A largely helical surface that mixes charges, amides and hydrocarbon poses a problem of compensation: a binder must cover the nonpolar patches while replacing the water it strips from polar groups. Here the surface belonged to a PIK-related kinase FAT domain-containing protein from Globisporangium, possibly a single domain of it, and the binder was an antibody Fv. Every structure, and every gain, loss or tie described, was a computational estimate rather than a measurement.

Target sequence: MEYLKHDVPSVDTVVEEDKLQKKLALAQSQRNWKLEAQALMQLGQLMKWKGLMDQGDAFLEQSATILRDHTFEDEETQVEADQ

Starting antibody: VH: QVQLVQSGSELKKPGASVKVSCKASGYNFKSSEMNWVRQAPGQGLEWMGWINVLVDVSTYAQGFTGRFVFSLDTSVSTAYLQISSLKAEDTAVYYCARWELPLGPGADRNRGLDVWGQGTTVTVSS VL: DIQMTQSPSTLSASVGDRVTITCRASQSIRKYLAWYQQKPGKAPKLLIYKASILESGVPSRFSGSGSGTEFTLTISSLQPDDFATYYCQQDYSSPFTFGQGTKLEIK

Structure prediction before any mutation:
């Protein structure tokens, strides 16, 4: 019974990674910290999907650091996540 | 060794054009933006804008949105500044300067303009 | 646009003096400030980034401090090699403006 094919579906991770690196590069040039944190989070998730756990964790930590730095330094947006 | 080497000084008449080159070596050219900085004689530094090398997107400061064009040739790791319809007030030293864009995991960010070209003097006189 | 104002415009000091140069932003730039040194006829050289982090190869007598709108560059014991013009630059928001510069003259 072969109706459940187990071939690993190809996600074209090369194309997706390229898109995310371009997004990150542009956000950094624009000093757009929100877009930068989003691109880093997406890169982290992509690395983990590829099985590159250490690289994924590094990107996610960079994203979290940017969010903490810009949230804590902004009096109008000192928001902490709910418990 | 990381360096930026600019083209030689130029003597031009008003109305002419000039194209300044900035050749990069010793680093990943695409993981950067190239900034252009003007310094008129006896004056301070003036930021003209940047070109993001990876995506080939430019931003110009307000006074540089007309006659000034940034471009790239990534096959030879070179950035260009072209100035058209030259005016006497364009007389200045023009610098290229690297801003590193750390795209890898765990990379440090916002490290300033850490590498500068030697400058190109453009003189515009009648 | 964020205006960057340096003071003083010119500073005379003697070898061995402690020197402080001030840079003020027209609005908060958090810590996103760099300091550059420029000697006559030469390209600027990065000294400090993110307000206080010393660039590799820069002598430890240079230090930076500040956040928000007020920043200082300090030279703890002025040396003859420190005769130069100093510029701050904000890299928080485009356009990435420079201060007007401070010319340090050794007297």

Numbering runs sequentially along each chain, and residues without a chain label belong to the target. Initially, heavy-chain Glu33, Trp50 and Asn52 hydrogen-bonded to Ser29, while the neighbouring loop residue Arg31 met both antibody chains. CDR-H3 reached from Leu24 to Ile66, and CDR-L1 touched His70 and Glu73. Each round was compared with the incumbent, the best design so far.

In round 1, heavy-chain p.Arg109Leu with light-chain p.Tyr32Val severely compromised predicted affinity. The arginine had paired with Glu36 and lain against Ile66, and the tyrosine had hydrogen-bonded to His70. Neither aliphatic replacement could make such polar bonds, but no reliable complex emerged, and their effects could not be separated.

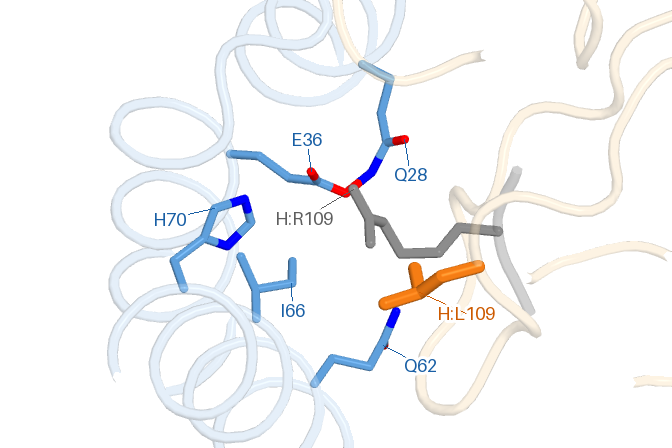
Heavy-chain p.Arg109Leu near Glu36 and Ile66, with the old side chain gray, the new one orange and target residues blue. Throughout, dashed lines are the polar contacts of just the one model drawn; some don't hold up in repeat predictions, and the text doesn't count them.

Round 2 combined heavy-chain p.Glu33Lys, p.Leu54Tyr and p.Gly104His, and the computed consequence was a large loss. The model settled on no convincing arrangement. Lysine put a positive charge where glutamate had paired with Arg31, a plausible source of repulsion, although added bulk beside Lys22 and Ala25, or near Phe59, could also have contributed.

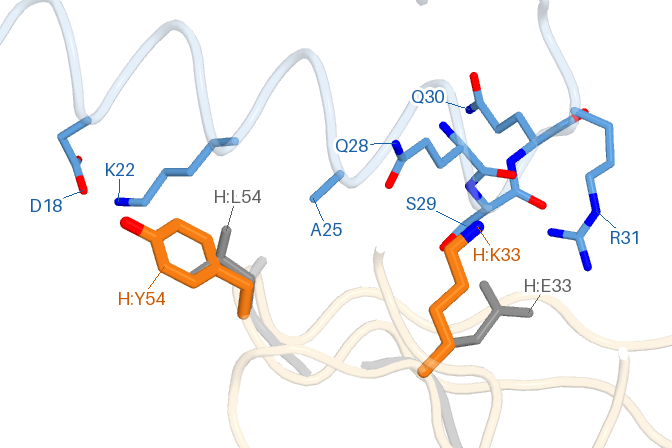
Heavy-chain p.Leu54Tyr and p.Glu33Lys, laid onto the earlier pose, near Lys22, Ala25, Ser29 and Arg31.

Taken alone, heavy-chain p.Leu103Tyr in round 3 was expected to bind less tightly than the incumbent. Leucine had nestled against Leu24 and Ala25. Tyrosine reached Gln21, Leu43 and Phe59 and hydrogen-bonded to Glu17, but Ala25 packing disappeared, as did the backbone bond from heavy-chain Pro102 to Gln28. The larger ring apparently won its contacts by disturbing the loop.

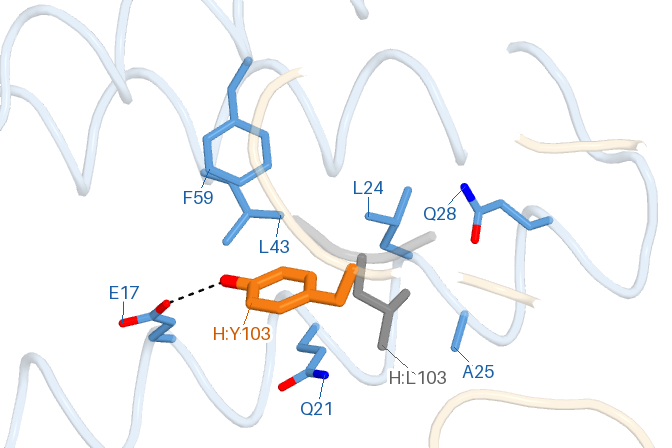
Heavy-chain p.Leu103Tyr among Glu17, Gln21, Leu24, Leu43 and Phe59.

For round 4, heavy-chain p.Glu33Asn with light-chain p.Arg30Lys and p.Asp91Gln, the predicted verdict was a greatly impaired binder. The original residues had formed salt bridges to Arg31 and Glu73 and a backbone bond to Arg31, respectively. Removing acidic groups near Arg31 may have been costly, but without a trustworthy structure this remained conjecture.

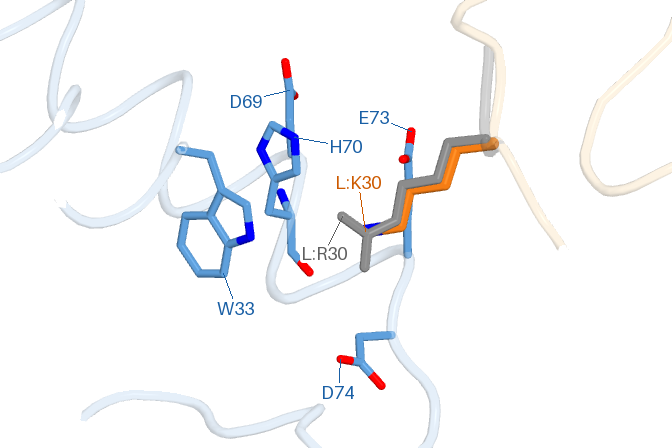
Light-chain p.Arg30Lys, laid onto the earlier pose, near His70 and Glu73.

In round 5, light-chain p.Arg30Tyr and p.Phe96Leu boosted predicted affinity, and both were carried forward. Tyrosine rested on Asp69, giving up the Glu73 salt bridge, while leucine lost the phenylalanine's contact with Arg31. Heavy-chain Trp50 now met Arg31 and the heavy-chain Gly104 backbone bonded to Gln62, although light-chain Tyr32 lost its bond to His70. The benefit may have come from this resettling, and neither substitution could be credited separately.

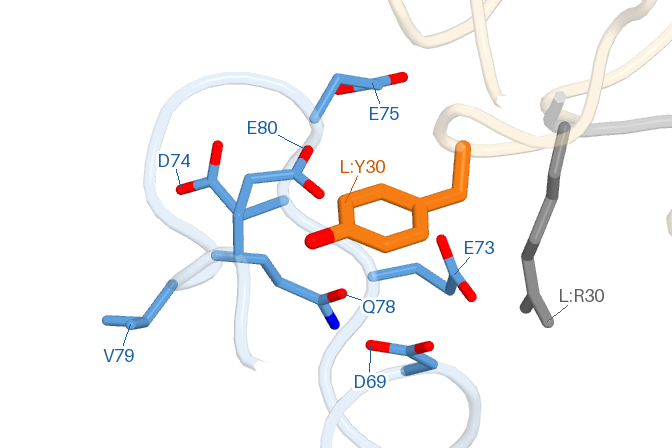
Light-chain p.Arg30Tyr beside Asp69 and Glu73.

Round 6 paired heavy-chain p.Leu103Ile with p.Pro105Asn, at a large computed cost to complex formation. Leucine had covered Leu24 and Ala25 and made a backbone bond to Gln21, whereas isoleucine only grazed the target. Asparagine abandoned proline's contacts with Gln55 and Phe59. The backbones of heavy-chain Gly104 and Gly106 also released Gln62, suggesting a displaced loop for which a new salt bridge between light-chain Lys31 and Asp69 could not compensate.

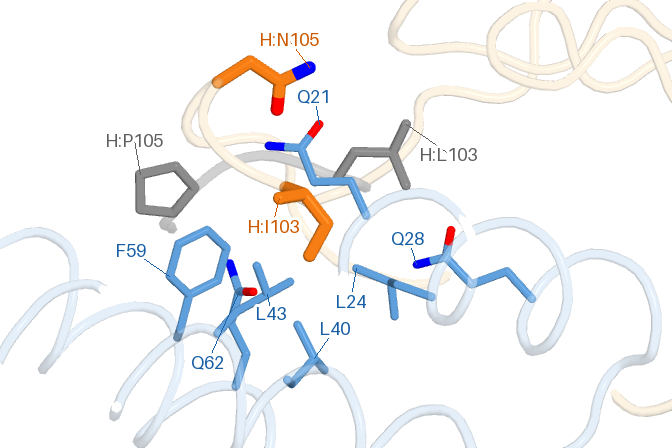
Heavy-chain p.Leu103Ile and p.Pro105Asn near Gln21, Leu24, Phe59 and Gln62.

By itself, heavy-chain p.Leu103Pro in round 7 was expected to bind far less tightly than the incumbent. No dependable complex was obtained. Proline lacks both an amide hydrogen and leucine's reach, so it could have disrupted the Gln21 bond as well as the packing. Together with the tyrosine and isoleucine variants, this suggested a requirement for leucine's particular shape.

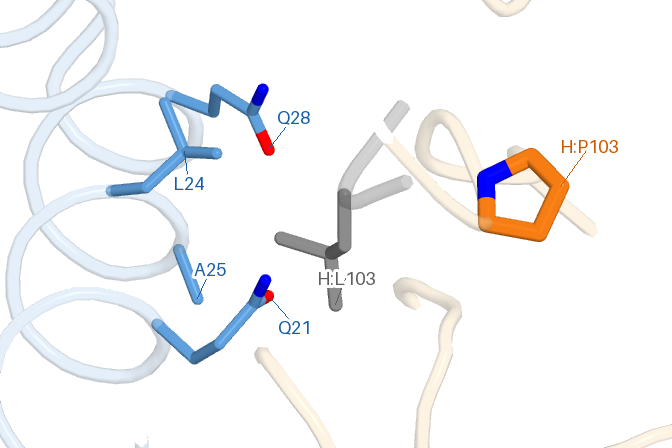
Heavy-chain p.Leu103Pro, laid onto the earlier pose, near Gln21, Leu24 and Ala25.

For heavy-chain p.Pro102Asn in round 8, the predicted verdict was an improved binder, which became the incumbent. Proline's packing against Gln28 vanished, but the backbone hydrogen bond survived. Heavy-chain Leu101 gained Ala25, heavy-chain Trp50 moved from Arg31 to Gln30, and light-chain Leu96 reached Arg31. Since the asparagine side chain made no evident bond, release from the proline ring was the likelier explanation.

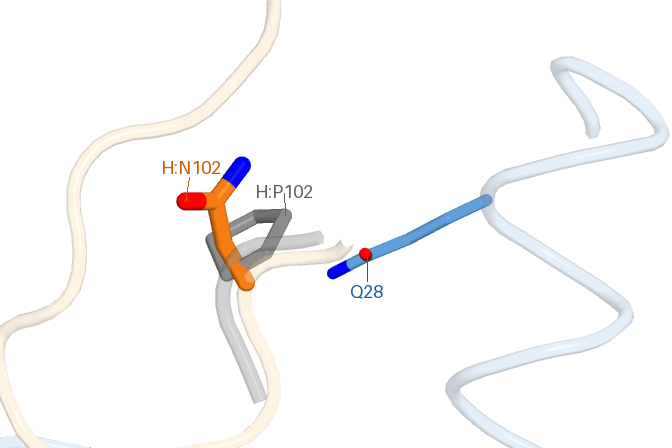
Heavy-chain p.Pro102Asn beside Gln28.

In round 9, heavy-chain p.Trp99Tyr with light-chain p.Ser94Ala left predicted affinity about unchanged, and neither was retained. Tyrosine lay against Arg31 as tryptophan had, and light-chain Asp91 gained a salt bridge to that arginine. Alanine lost the serine's marginal contact with Ser29, Gln30 and Arg31.

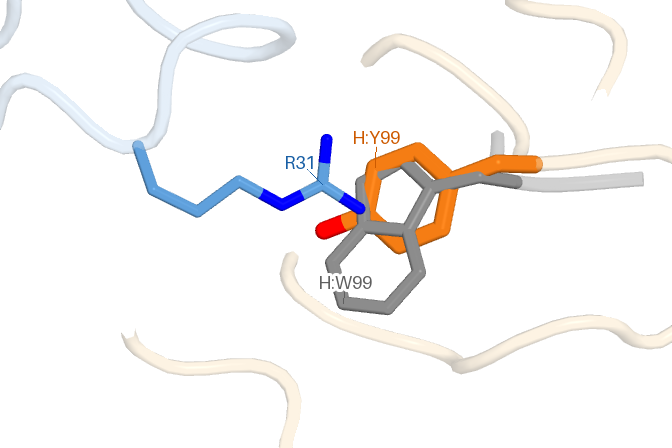
Heavy-chain p.Trp99Tyr beside Arg31.

Round 10 isolated heavy-chain p.Trp99Tyr, which made no appreciable difference to computed binding, so the incumbent stood. The Arg31 packing persisted, and the salt bridge from light-chain Asp91 reappeared without a net benefit. Either aromatic ring seemed an adequate surface for the arginine.

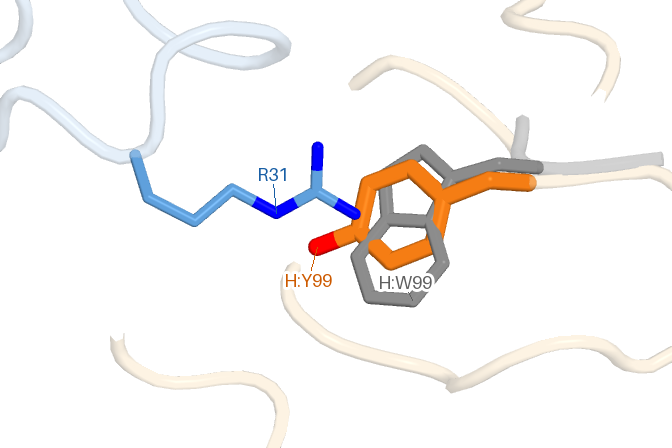
Heavy-chain p.Trp99Tyr, as a single substitution, with Arg31.

The round 11 variant, heavy-chain p.Val55Thr and p.Gly104Ser with light-chain p.Tyr32Glu, was expected to bind less tightly than the incumbent. Threonine lost valine's contact with Lys22, serine stayed as peripheral as glycine, and glutamate scarcely reached His70, which tyrosine had covered. Heavy-chain Trp50 also lost its bond to the Ser29 backbone. Replacing packing surfaces with polar groups plausibly loosened the interface, though no single cause was isolated.

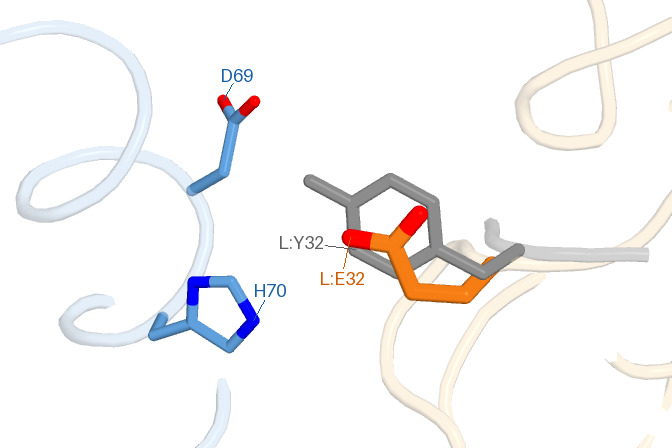
Light-chain p.Tyr32Glu near Asp69 and His70.

For round 12, heavy-chain p.Val55Thr with light-chain p.Ser94Ala, the predicted verdict was a greatly impaired binder. Neither new residue held the target steadily. Heavy-chain Trp50 and Asn52 lost their bonds to the backbones of Ser29 and Ala25, respectively. Threonine matches valine in shape but trades a methyl for a hydroxyl, perhaps a poor partner for the hydrocarbon stem of Lys22.

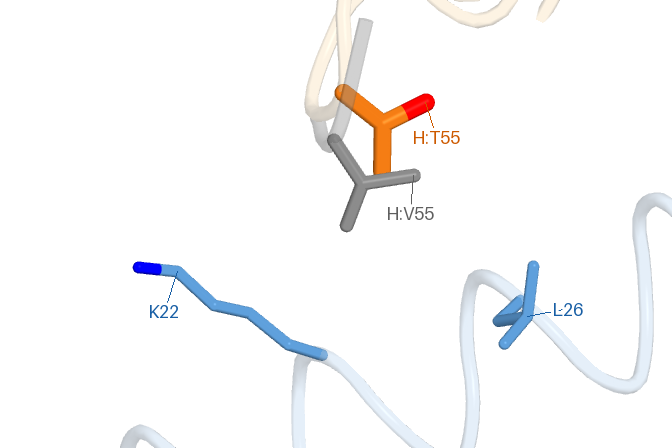
Heavy-chain p.Val55Thr near Lys22 and Leu26.

In round 13, heavy-chain p.Asn102Gly, p.Gly106Tyr and p.Arg109Met boosted predicted affinity, and all entered the incumbent. Glycine preserved the Gln28 bond without a side chain. Tyrosine covered Ala58, and although its position lost a backbone bond to Gln62, heavy-chain Pro105 gained one. Methionine exchanged the Glu36 salt bridge and Ile66 contact for packing on Leu40 and Gln62. Better nonpolar coverage was a reasonable explanation, but the credit belonged to the set.

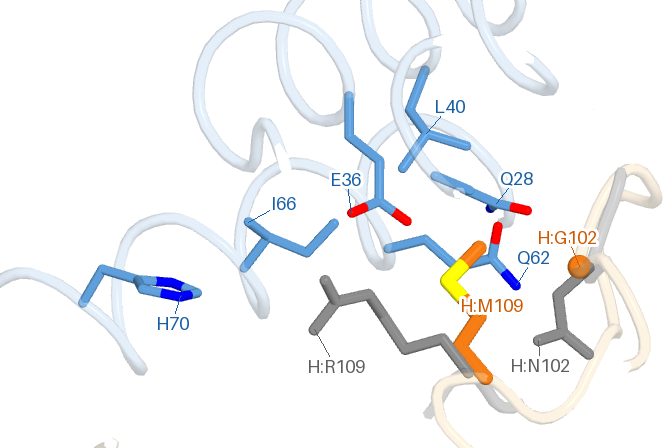
Heavy-chain p.Arg109Met and p.Asn102Gly near Gln28, Glu36, Leu40 and Gln62.

Round 14 introduced light-chain p.Ser94Ala alone, and the computed consequence was a loss. Serine had only brushed Gln30 and Arg31, yet without it heavy-chain Trp50 shifted from Gln30 to Arg31 and released the Ser29 backbone. The hydroxyl may have supported this region indirectly, although the contacts did not explain why its removal was tolerated in round 9.

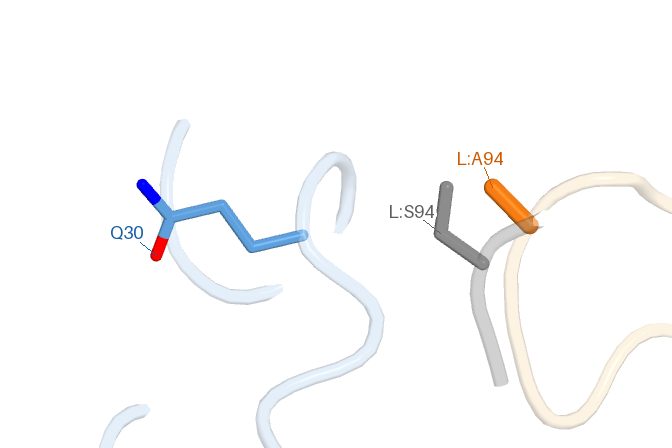
Light-chain p.Ser94Ala beside Gln30.

The round 15 variant, heavy-chain p.Gly102Asn with p.Tyr106Phe, was expected to bind far less tightly than the incumbent. Asparagine kept the Gln28 bond, and phenylalanine touched Gln55 as well as Ala58. However, heavy-chain Ala107 lost its backbone bond to Gln62, and heavy-chain Met109 left Leu40. Asparagine had been acceptable earlier, so either it suited the remodelled loop poorly or the tyrosine hydroxyl mattered in a way the contacts did not reveal.

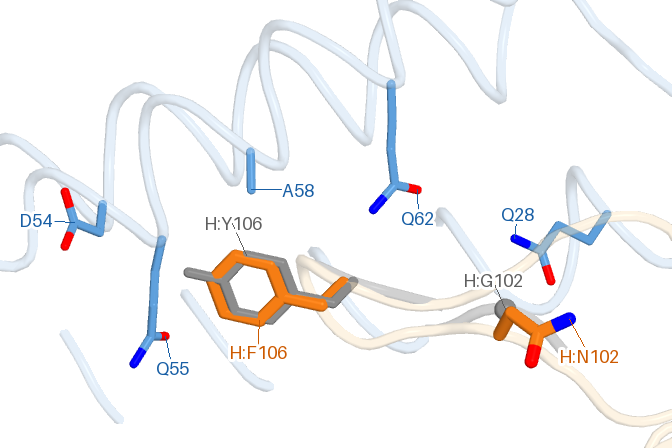
Heavy-chain p.Tyr106Phe and p.Gly102Asn near Gln28, Gln55, Ala58 and Gln62.

The best design overall was that of round 13, predicted to bind far better than the starting antibody through a confidently modelled interface. It carried heavy-chain p.Pro102Gly, p.Gly106Tyr and p.Arg109Met with light-chain p.Arg30Tyr and p.Phe96Leu.

Final antibody: VH: QVQLVQSGSELKKPGASVKVSCKASGYNFKSSEMNWVRQAPGQGLEWMGWINVLVDVSTYAQGFTGRFVFSLDTSVSTAYLQISSLKAEDTAVYYCARWELGLGPYADMNRGLDVWGQGTTVTVSS VL: DIQMTQSPSTLSASVGDRVTITCRASQSIYKYLAWYQQKPGKAPKLLIYKASILESGVPSRFSGSGSGTEFTLTISSLQPDDFATYYCQQDYSSPLTFGQGTKLEIK

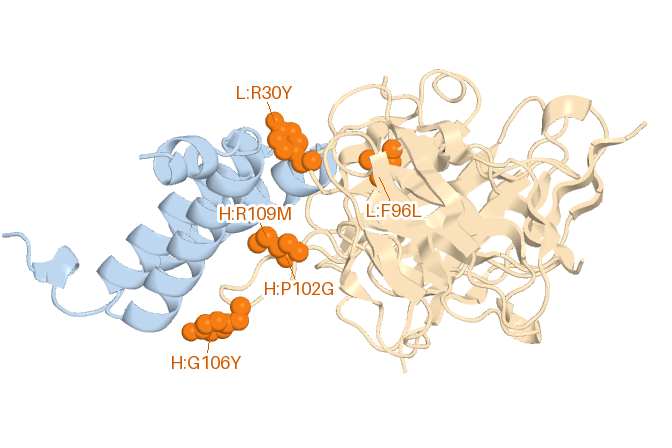
The final complex, with the target pale blue, the binder pale orange and side chains that differ from the start as orange spheres.

The predictions favored a polar anchor at Ser29 and Arg31 surrounded by close packing. In the heavy chain, that meant acidic Glu33, hydrogen-bonding Trp50 and Asn52, an aromatic residue at 99, and nonpolar Leu54, Val55 and Val57 over Lys22, Ala25 and Leu26. CDR-H3 fared best with a flexible residue at 102, leucine at 103, proline at 105, tyrosine at 106 and methionine at 109, its backbone bonding to Gln21, Gln28 and Gln62. In the light chain, the favored design placed Tyr30 and Tyr32 against His70, Lys31 opposite Asp69 and Leu96 on Arg31, and retained Ser94.

The predictions argued against replacing heavy-chain Leu103 or light-chain Ser94 and, less certainly because they changed only in combinations, against removing the charge of heavy-chain Glu33 or making heavy-chain Val55 polar. Salt bridges to Glu36 and Glu73 were dispensable, whereas added contacts did not rescue designs that lost backbone-mediated hydrogen bonds to Gln28, Ser29 or Gln62 without replacing them.